# Mutating a minibinder against dUMP-forming deoxycytidine triphosphate deaminase

The site on deoxycytidine triphosphate deaminase (dUMP-forming) posed a problem of mixed chemistry. Its strands and loops placed hydrophobic side chains among acidic and basic ones, so a binder had to cover nonpolar surface without depriving nearby polar groups of water or bonding partners. All structures and binding effects described here were computed, not measured.

Target sequence: MILSAQSIRVRGIFSPFNDRTVAYGMTFGLGPAGYDVRIAETLTLASGQAALASTIEHFDMPDDLLGHVADKSTWARRFLAVQNTIIEPGWKGFLTLELSNHGGEAIEIIAGMPIAQIILHQLDQPTERPYAGKYQDQRRGAVPAILENAQVDLEDLLAAGGVR

Starting design, a helical minibinder of 79 residues: QSRPVILDAVGKFLSKIQSPEQIERLLKMTGMSREELYEENLEFAKELVEDEELARATFERNGIEGFEENMEDIRKALQ

This is the structural model for those sequences.
């Protein structure tokens, strides 16, 4: 089951929490059956460029809900894609977003813009296996994949490889 | 403060995040006037004034220097 607005409101998942409003011509905060989150970074994505970003909101995922990242139509119509990743039950932290510009023109994004929506799925029962991985309590800012002996962010990797 | 003074302060803050060229592209992309963009950013600026932890994280995350000066300018403009 997908959580409705009133169910999301009482769960204490998102901090700060905003009722439904509009920013930059896009819905932001609590929607009918999801929650629109905002980007924490100002960035320009050139045509074909991918980048990591993060949410302003902190997530406190309970053991009985799974989160799903979904695109906002306004950005999708400009060919900005967000990876539709899973947000595990029991995870806490600031979410890393993976953005890609599939269009022919650069995309300008500023901190505070609505960027993605979160759909919350009710599990059939609370999981006995809540998230306990290395991204638990993820701090503000995007976190690249953790390599054993290197600290490499996605921008450095993309620049070194000549990826678009 | 009067509306033009408030929007000028917000415009100065936004210019520290993006170059004038980036702002012009954003206006073209969204179809907003400069004043509309600044009004939208004003609501975010008010949030930063009320939440110092968020404000510091925003400056740190985006590499913006002069936190105390910028926040003081915004506070004065909003009074």

Each round made one mutation in the incumbent, the best binder design up to that point.

## 1. I17Y

The I17Y variant was predicted to bind far more strongly than the starting design and became the incumbent. In binder helix 1, isoleucine had rested against target T42, and tyrosine did the same. Tyrosine brought an aromatic ring and a hydroxyl group but found no new partner, so the contacts did not explain the large gain.

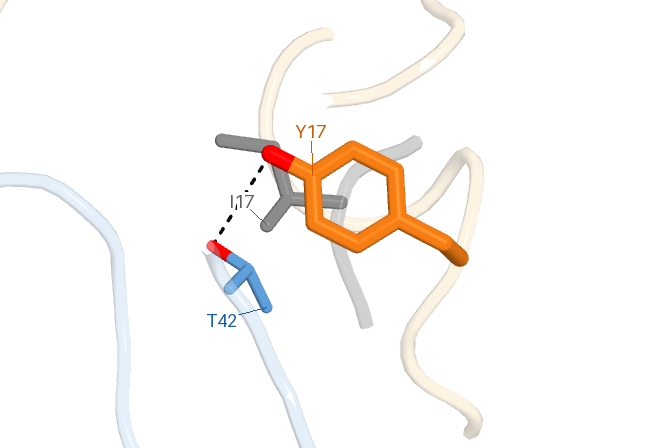
I17Y beside target T42, with the old binder laid onto the new pose, the old side chain gray, the new one orange and the target residue blue. Only one of the repeated predictions is pictured each time, with dashes for its possible hydrogen bonds; the text follows the consensus of the predictions, so the two can differ.

## 2. E53M

The binder bearing E53M was modelled to engage the target less tightly than the incumbent did, and glutamate stayed. Both side chains at this helix 4 position only grazed target R140. Removing a negative charge near that arginine may have weakened their attraction, and binder Y17 also lost its contact with target T42.

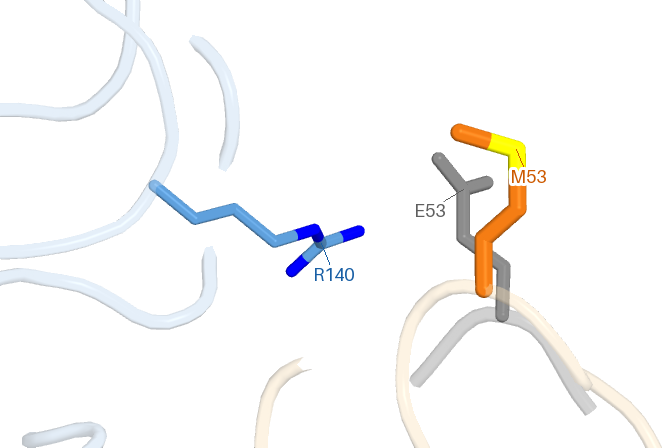
E53M with target R140.

## 3. Y17S

Between the incumbent and the Y17S variant, neither was clearly the better predicted binder, so tyrosine was retained. Serine gave up the contact with target T42 and formed no lasting replacement. This suggested that the gain in round 1 owed more to replacing isoleucine with a more polar residue than to packing by the ring.

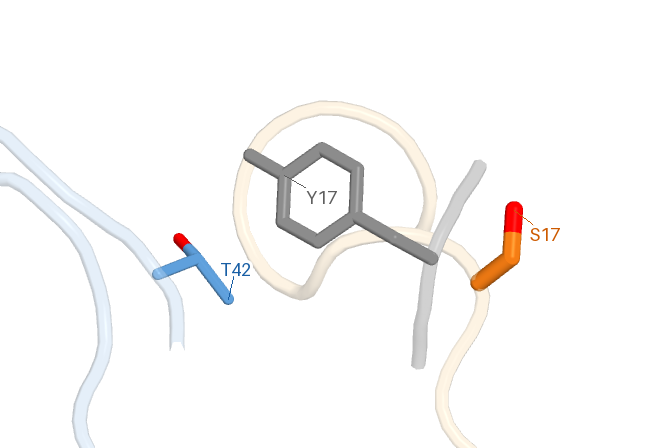
Y17S with target T42.

## 4. N41W

The N41W variant was expected to bind far less strongly than the incumbent and was discarded. Asparagine in binder helix 3 had hydrogen-bonded to target Y24. Tryptophan instead lay against target G25 and bonded to its backbone, and the binder adopted a different pose. The bulky indole probably could not fit the original arrangement.

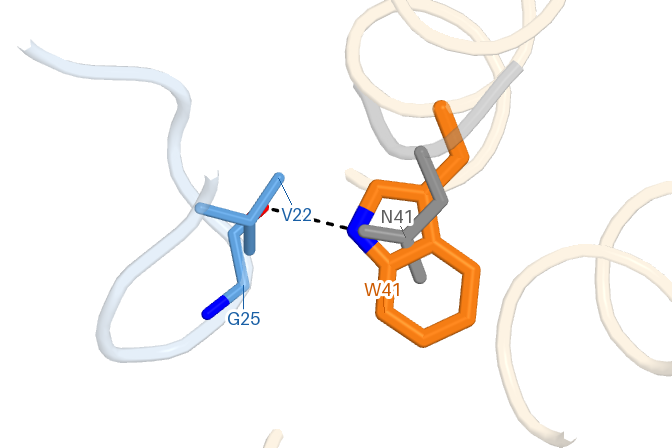
N41W with target V22 and G25, the old binder laid onto the new pose.

## 5. Q18L

With Q18L, the binder was predicted to engage the target more tightly than the incumbent did, and the mutation was carried forward. Glutamine, in the loop after binder helix 1, had touched target I110, whereas leucine reached both I110 and T42. A nonpolar side chain plausibly suited this patch better.

Elsewhere, binder M29 and R61 gained contacts with target E108 and E41, respectively, and binder N62 gained a hydrogen bond to target T42. Binder L26 left target M113, and binder M29 lost its backbone hydrogen bond to target R78.

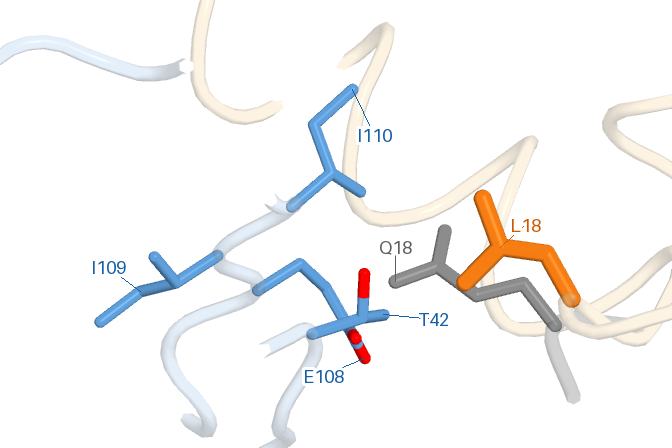
Q18L with target T42, E108, I109 and I110.

## 6. A45L

Of the incumbent and the A45L variant, the better predicted binder was the variant, which became the new incumbent. Neither residue at this helix 3 position touched the target consistently, and binder R61 lost its contact with target E41. The interface thus offered no explanation, although leucine may have improved packing within the binder.

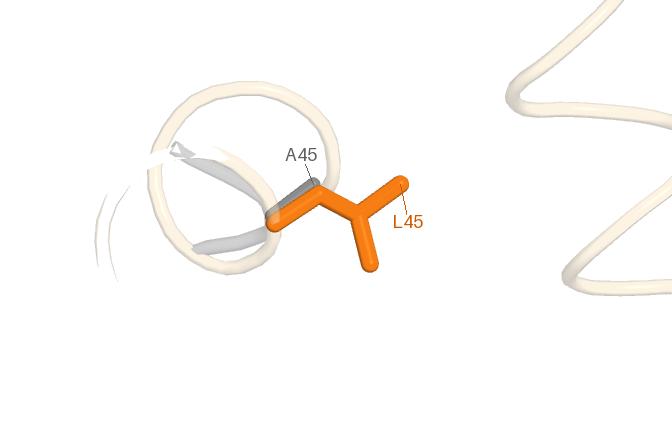
A45L, with no target residue close enough to be drawn.

## 7. R61K

The R61K variant was computed to bind less strongly than the incumbent, so arginine remained in binder helix 4. Lysine kept both the positive charge and the contact with target G141. The contacts left the loss unexplained, but arginine's longer reach and broad guanidinium group may have fitted this target loop better.

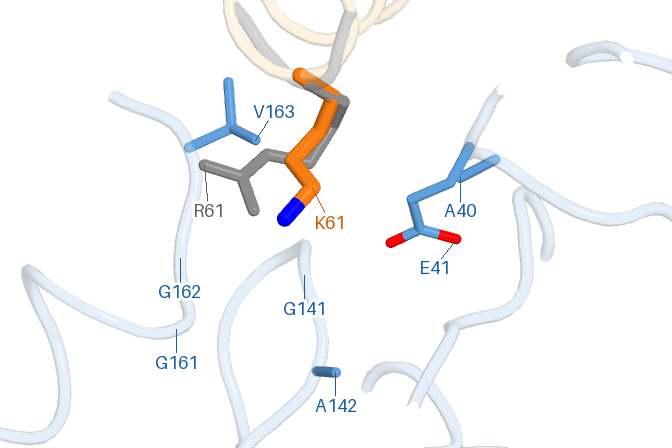
R61K with nearby target residues, including A40, E41 and G141.

## 8. E40L

The binder bearing E40L was predicted to engage the target far less tightly than the incumbent did and was dropped. Glutamate in binder helix 3 had lain against target A23 and Y24 and hydrogen-bonded to the Y24 backbone. Leucine, whose side chain cannot form that bond, met target F28, M113 and P114 instead. Binder L26 and R61 regained target M113 and E41, respectively, but the added packing apparently could not replace the polar anchor.

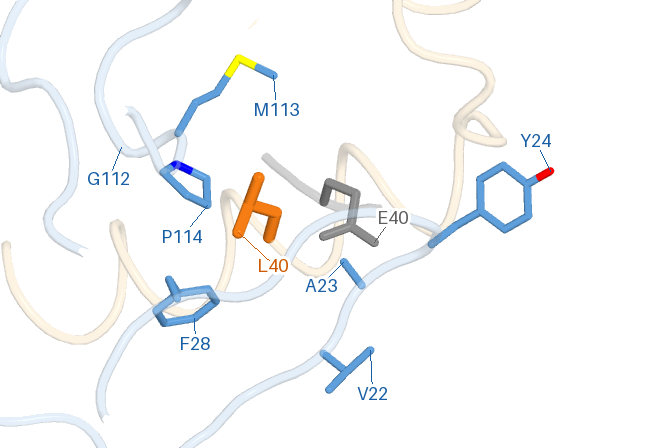
E40L with nearby target residues, including A23, Y24, F28, M113 and P114.

## 9. E40K

Of the incumbent and the E40K variant, the incumbent was by far the better predicted binder and was kept. The variant could not be placed reliably on the target, so its contacts were unknown. Lysine reversed the charge and could not accept a hydrogen bond, which may have broken the link to the backbone of target Y24.

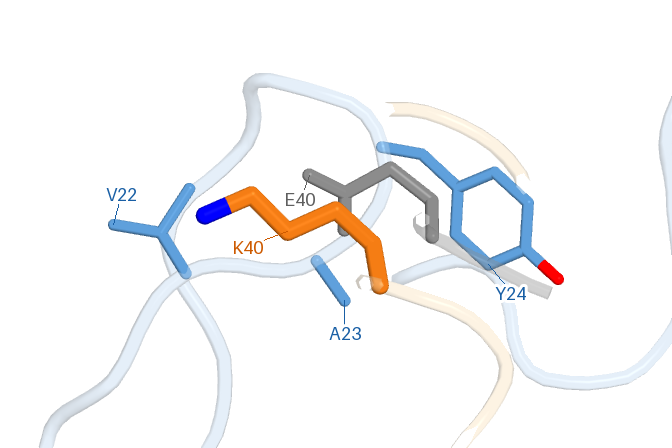
E40K with target V22, A23 and Y24.

## 10. R61D

The R61D variant was expected to bind far less strongly than the incumbent and was set aside. Arginine had rested on target G141, whereas aspartate only brushed target A40, E41, R140 and G141. Given the milder loss with lysine, both length and charge probably mattered, with a short acid poorly suited to the vicinity of target E41.

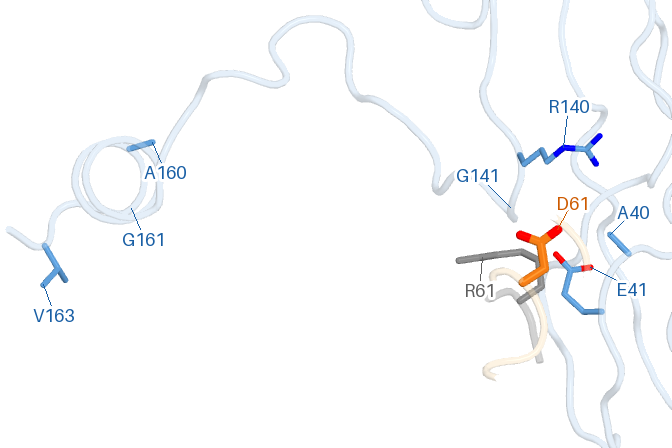
R61D with nearby target residues, including A40, E41, R140 and G141.

## 11. N41D

The binder carrying N41D was modelled to hold the target far less tightly than the incumbent did, and asparagine stayed. Aspartate was similar in size and still hydrogen-bonded to target Y24, so the contacts did not account for the loss. One possible cause was the cost of removing water from a charged group at the interface.

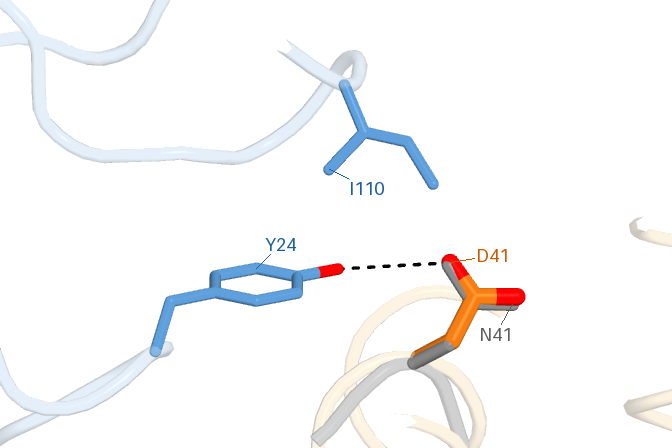
N41D with target Y24 and I110.

## 12. E40Q

Neither the incumbent nor the E40Q variant emerged as the better predicted binder, and glutamate was retained. Glutamine lost the contact with target A23 but still lay against target Y24 and bonded to its backbone. Alongside the leucine and lysine results, this implied that the hydrogen bond mattered more than the negative charge.

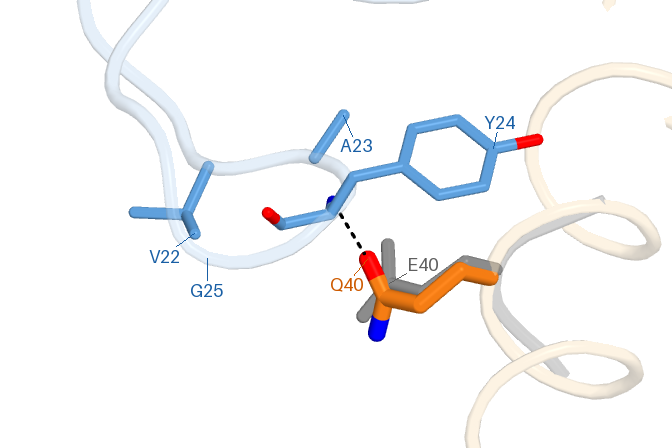
E40Q with target V22, A23, Y24 and G25.

## 13. L18E

The L18E variant was predicted to bind far less strongly than the incumbent and was discarded. Leucine in the binder loop had covered target I110, but the variant yielded no dependable pose. A carboxylate was probably unfavorable beside that nonpolar residue and acidic target E108, where neutral glutamine had been tolerated.

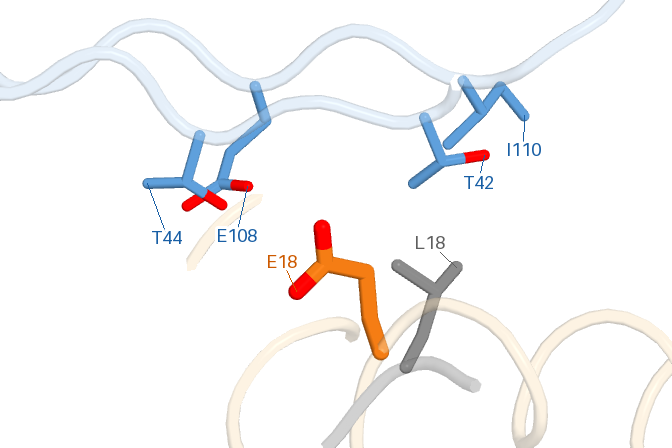
L18E with target T42, T44, E108 and I110, the variant laid onto the earlier design's pose.

## 14. R25M

The binder bearing R25M was computed to engage the target far less tightly than the incumbent did, so arginine was kept. From binder helix 2, arginine had lain along target E108 and formed a salt bridge with it. Methionine touched target A106 and E108 but offered no countercharge, making the lost ion pair the likely cause.

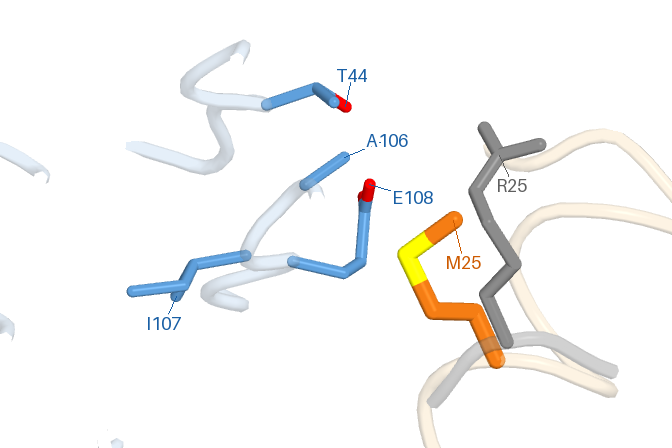
R25M with target T44, A106, I107 and E108.

## 15. F44A

Of the incumbent and the F44A variant, the incumbent was the far better predicted binder and stayed in place. The phenyl ring in binder helix 3 had covered target I56, A111 and G112, while alanine scarcely reached the last two.

The pose shifted, separating binder L18 and L26 from target I110 and binder M29 from target I107. Binder N41 gained a backbone hydrogen bond to target Y24, while target R140 formed a salt bridge with binder D51 and a contact with binder L54. These additions apparently did not offset the lost hydrophobic packing.

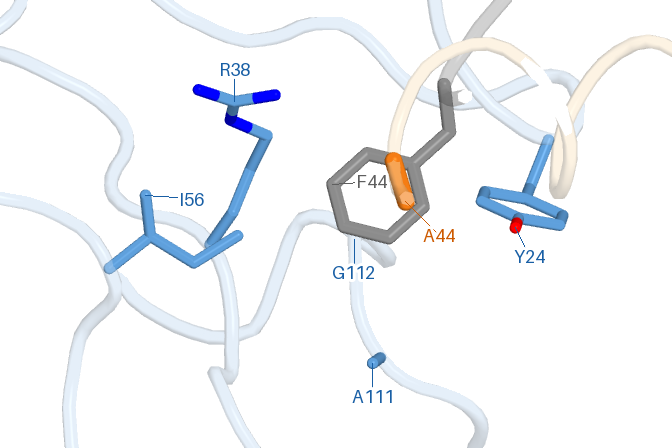
F44A with target Y24, R38, I56, A111 and G112.

## 16. E60W

The E60W variant was expected to bind less strongly than the incumbent and was not adopted. Glutamate in binder helix 4 had made no persistent target contact, whereas tryptophan reached target G162 and V163. The pose shifted, and binder N41, D51 and L54 gained the same interactions as in round 15. However, binder Y17 and R61 parted from target T42 and G141, respectively, and binder N62 lost its bond to the backbone of target A40. The new packing seemingly displaced more useful contacts.

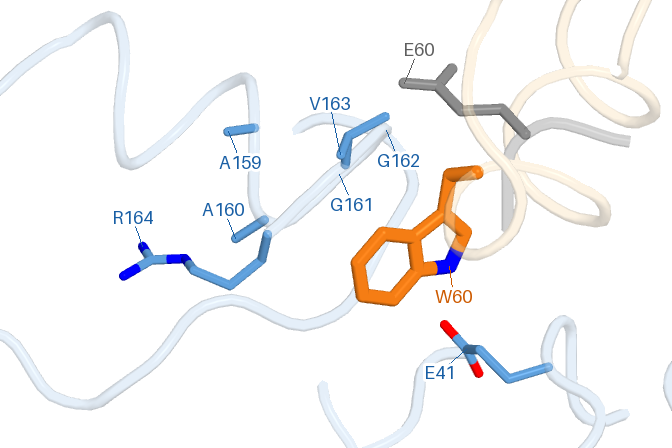
E60W with nearby target residues, including E41, G162 and V163.

## The resulting design and the target's preferences

The best design overall combined I17Y, Q18L and A45L. It had a confidently modelled interface and was predicted to bind far more strongly than the starting design.

Final sequence: QSRPVILDAVGKFLSKYLSPEQIERLLKMTGMSREELYEENLEFLKELVEDEELARATFERNGIEGFEENMEDIRKALQ

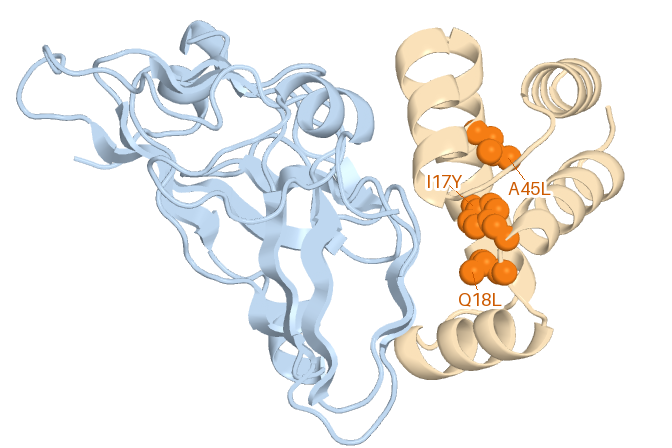
The whole final complex, with the target pale blue, the binder pale orange and the side chains that differ from the start as orange spheres.

The predictions favored hydrophobic cover for the target's nonpolar patches: a large side chain such as binder F44 over target I56, A111 and G112, and binder L18 against target I110. Binder L26, M29, M32 and L37 added packing but were never mutated.

The favored polar partners were specific. Binder R25 paired with target E108, glutamate or glutamine at binder position 40 bonded to the backbone of target Y24, and compact, neutral binder N41 bonded to the same tyrosine. Arginine was preferred at binder position 61, beside target G141. For less evident reasons, tyrosine or serine suited binder position 17 and leucine suited position 45.

The predictions disfavored acids at binder positions 18, 41 and 61, bulk at 41, leucine or lysine at 40, and removal of the ring at 44 or the charge at 25 or 53. They also weighed against gaining new contacts at the expense of the established pose.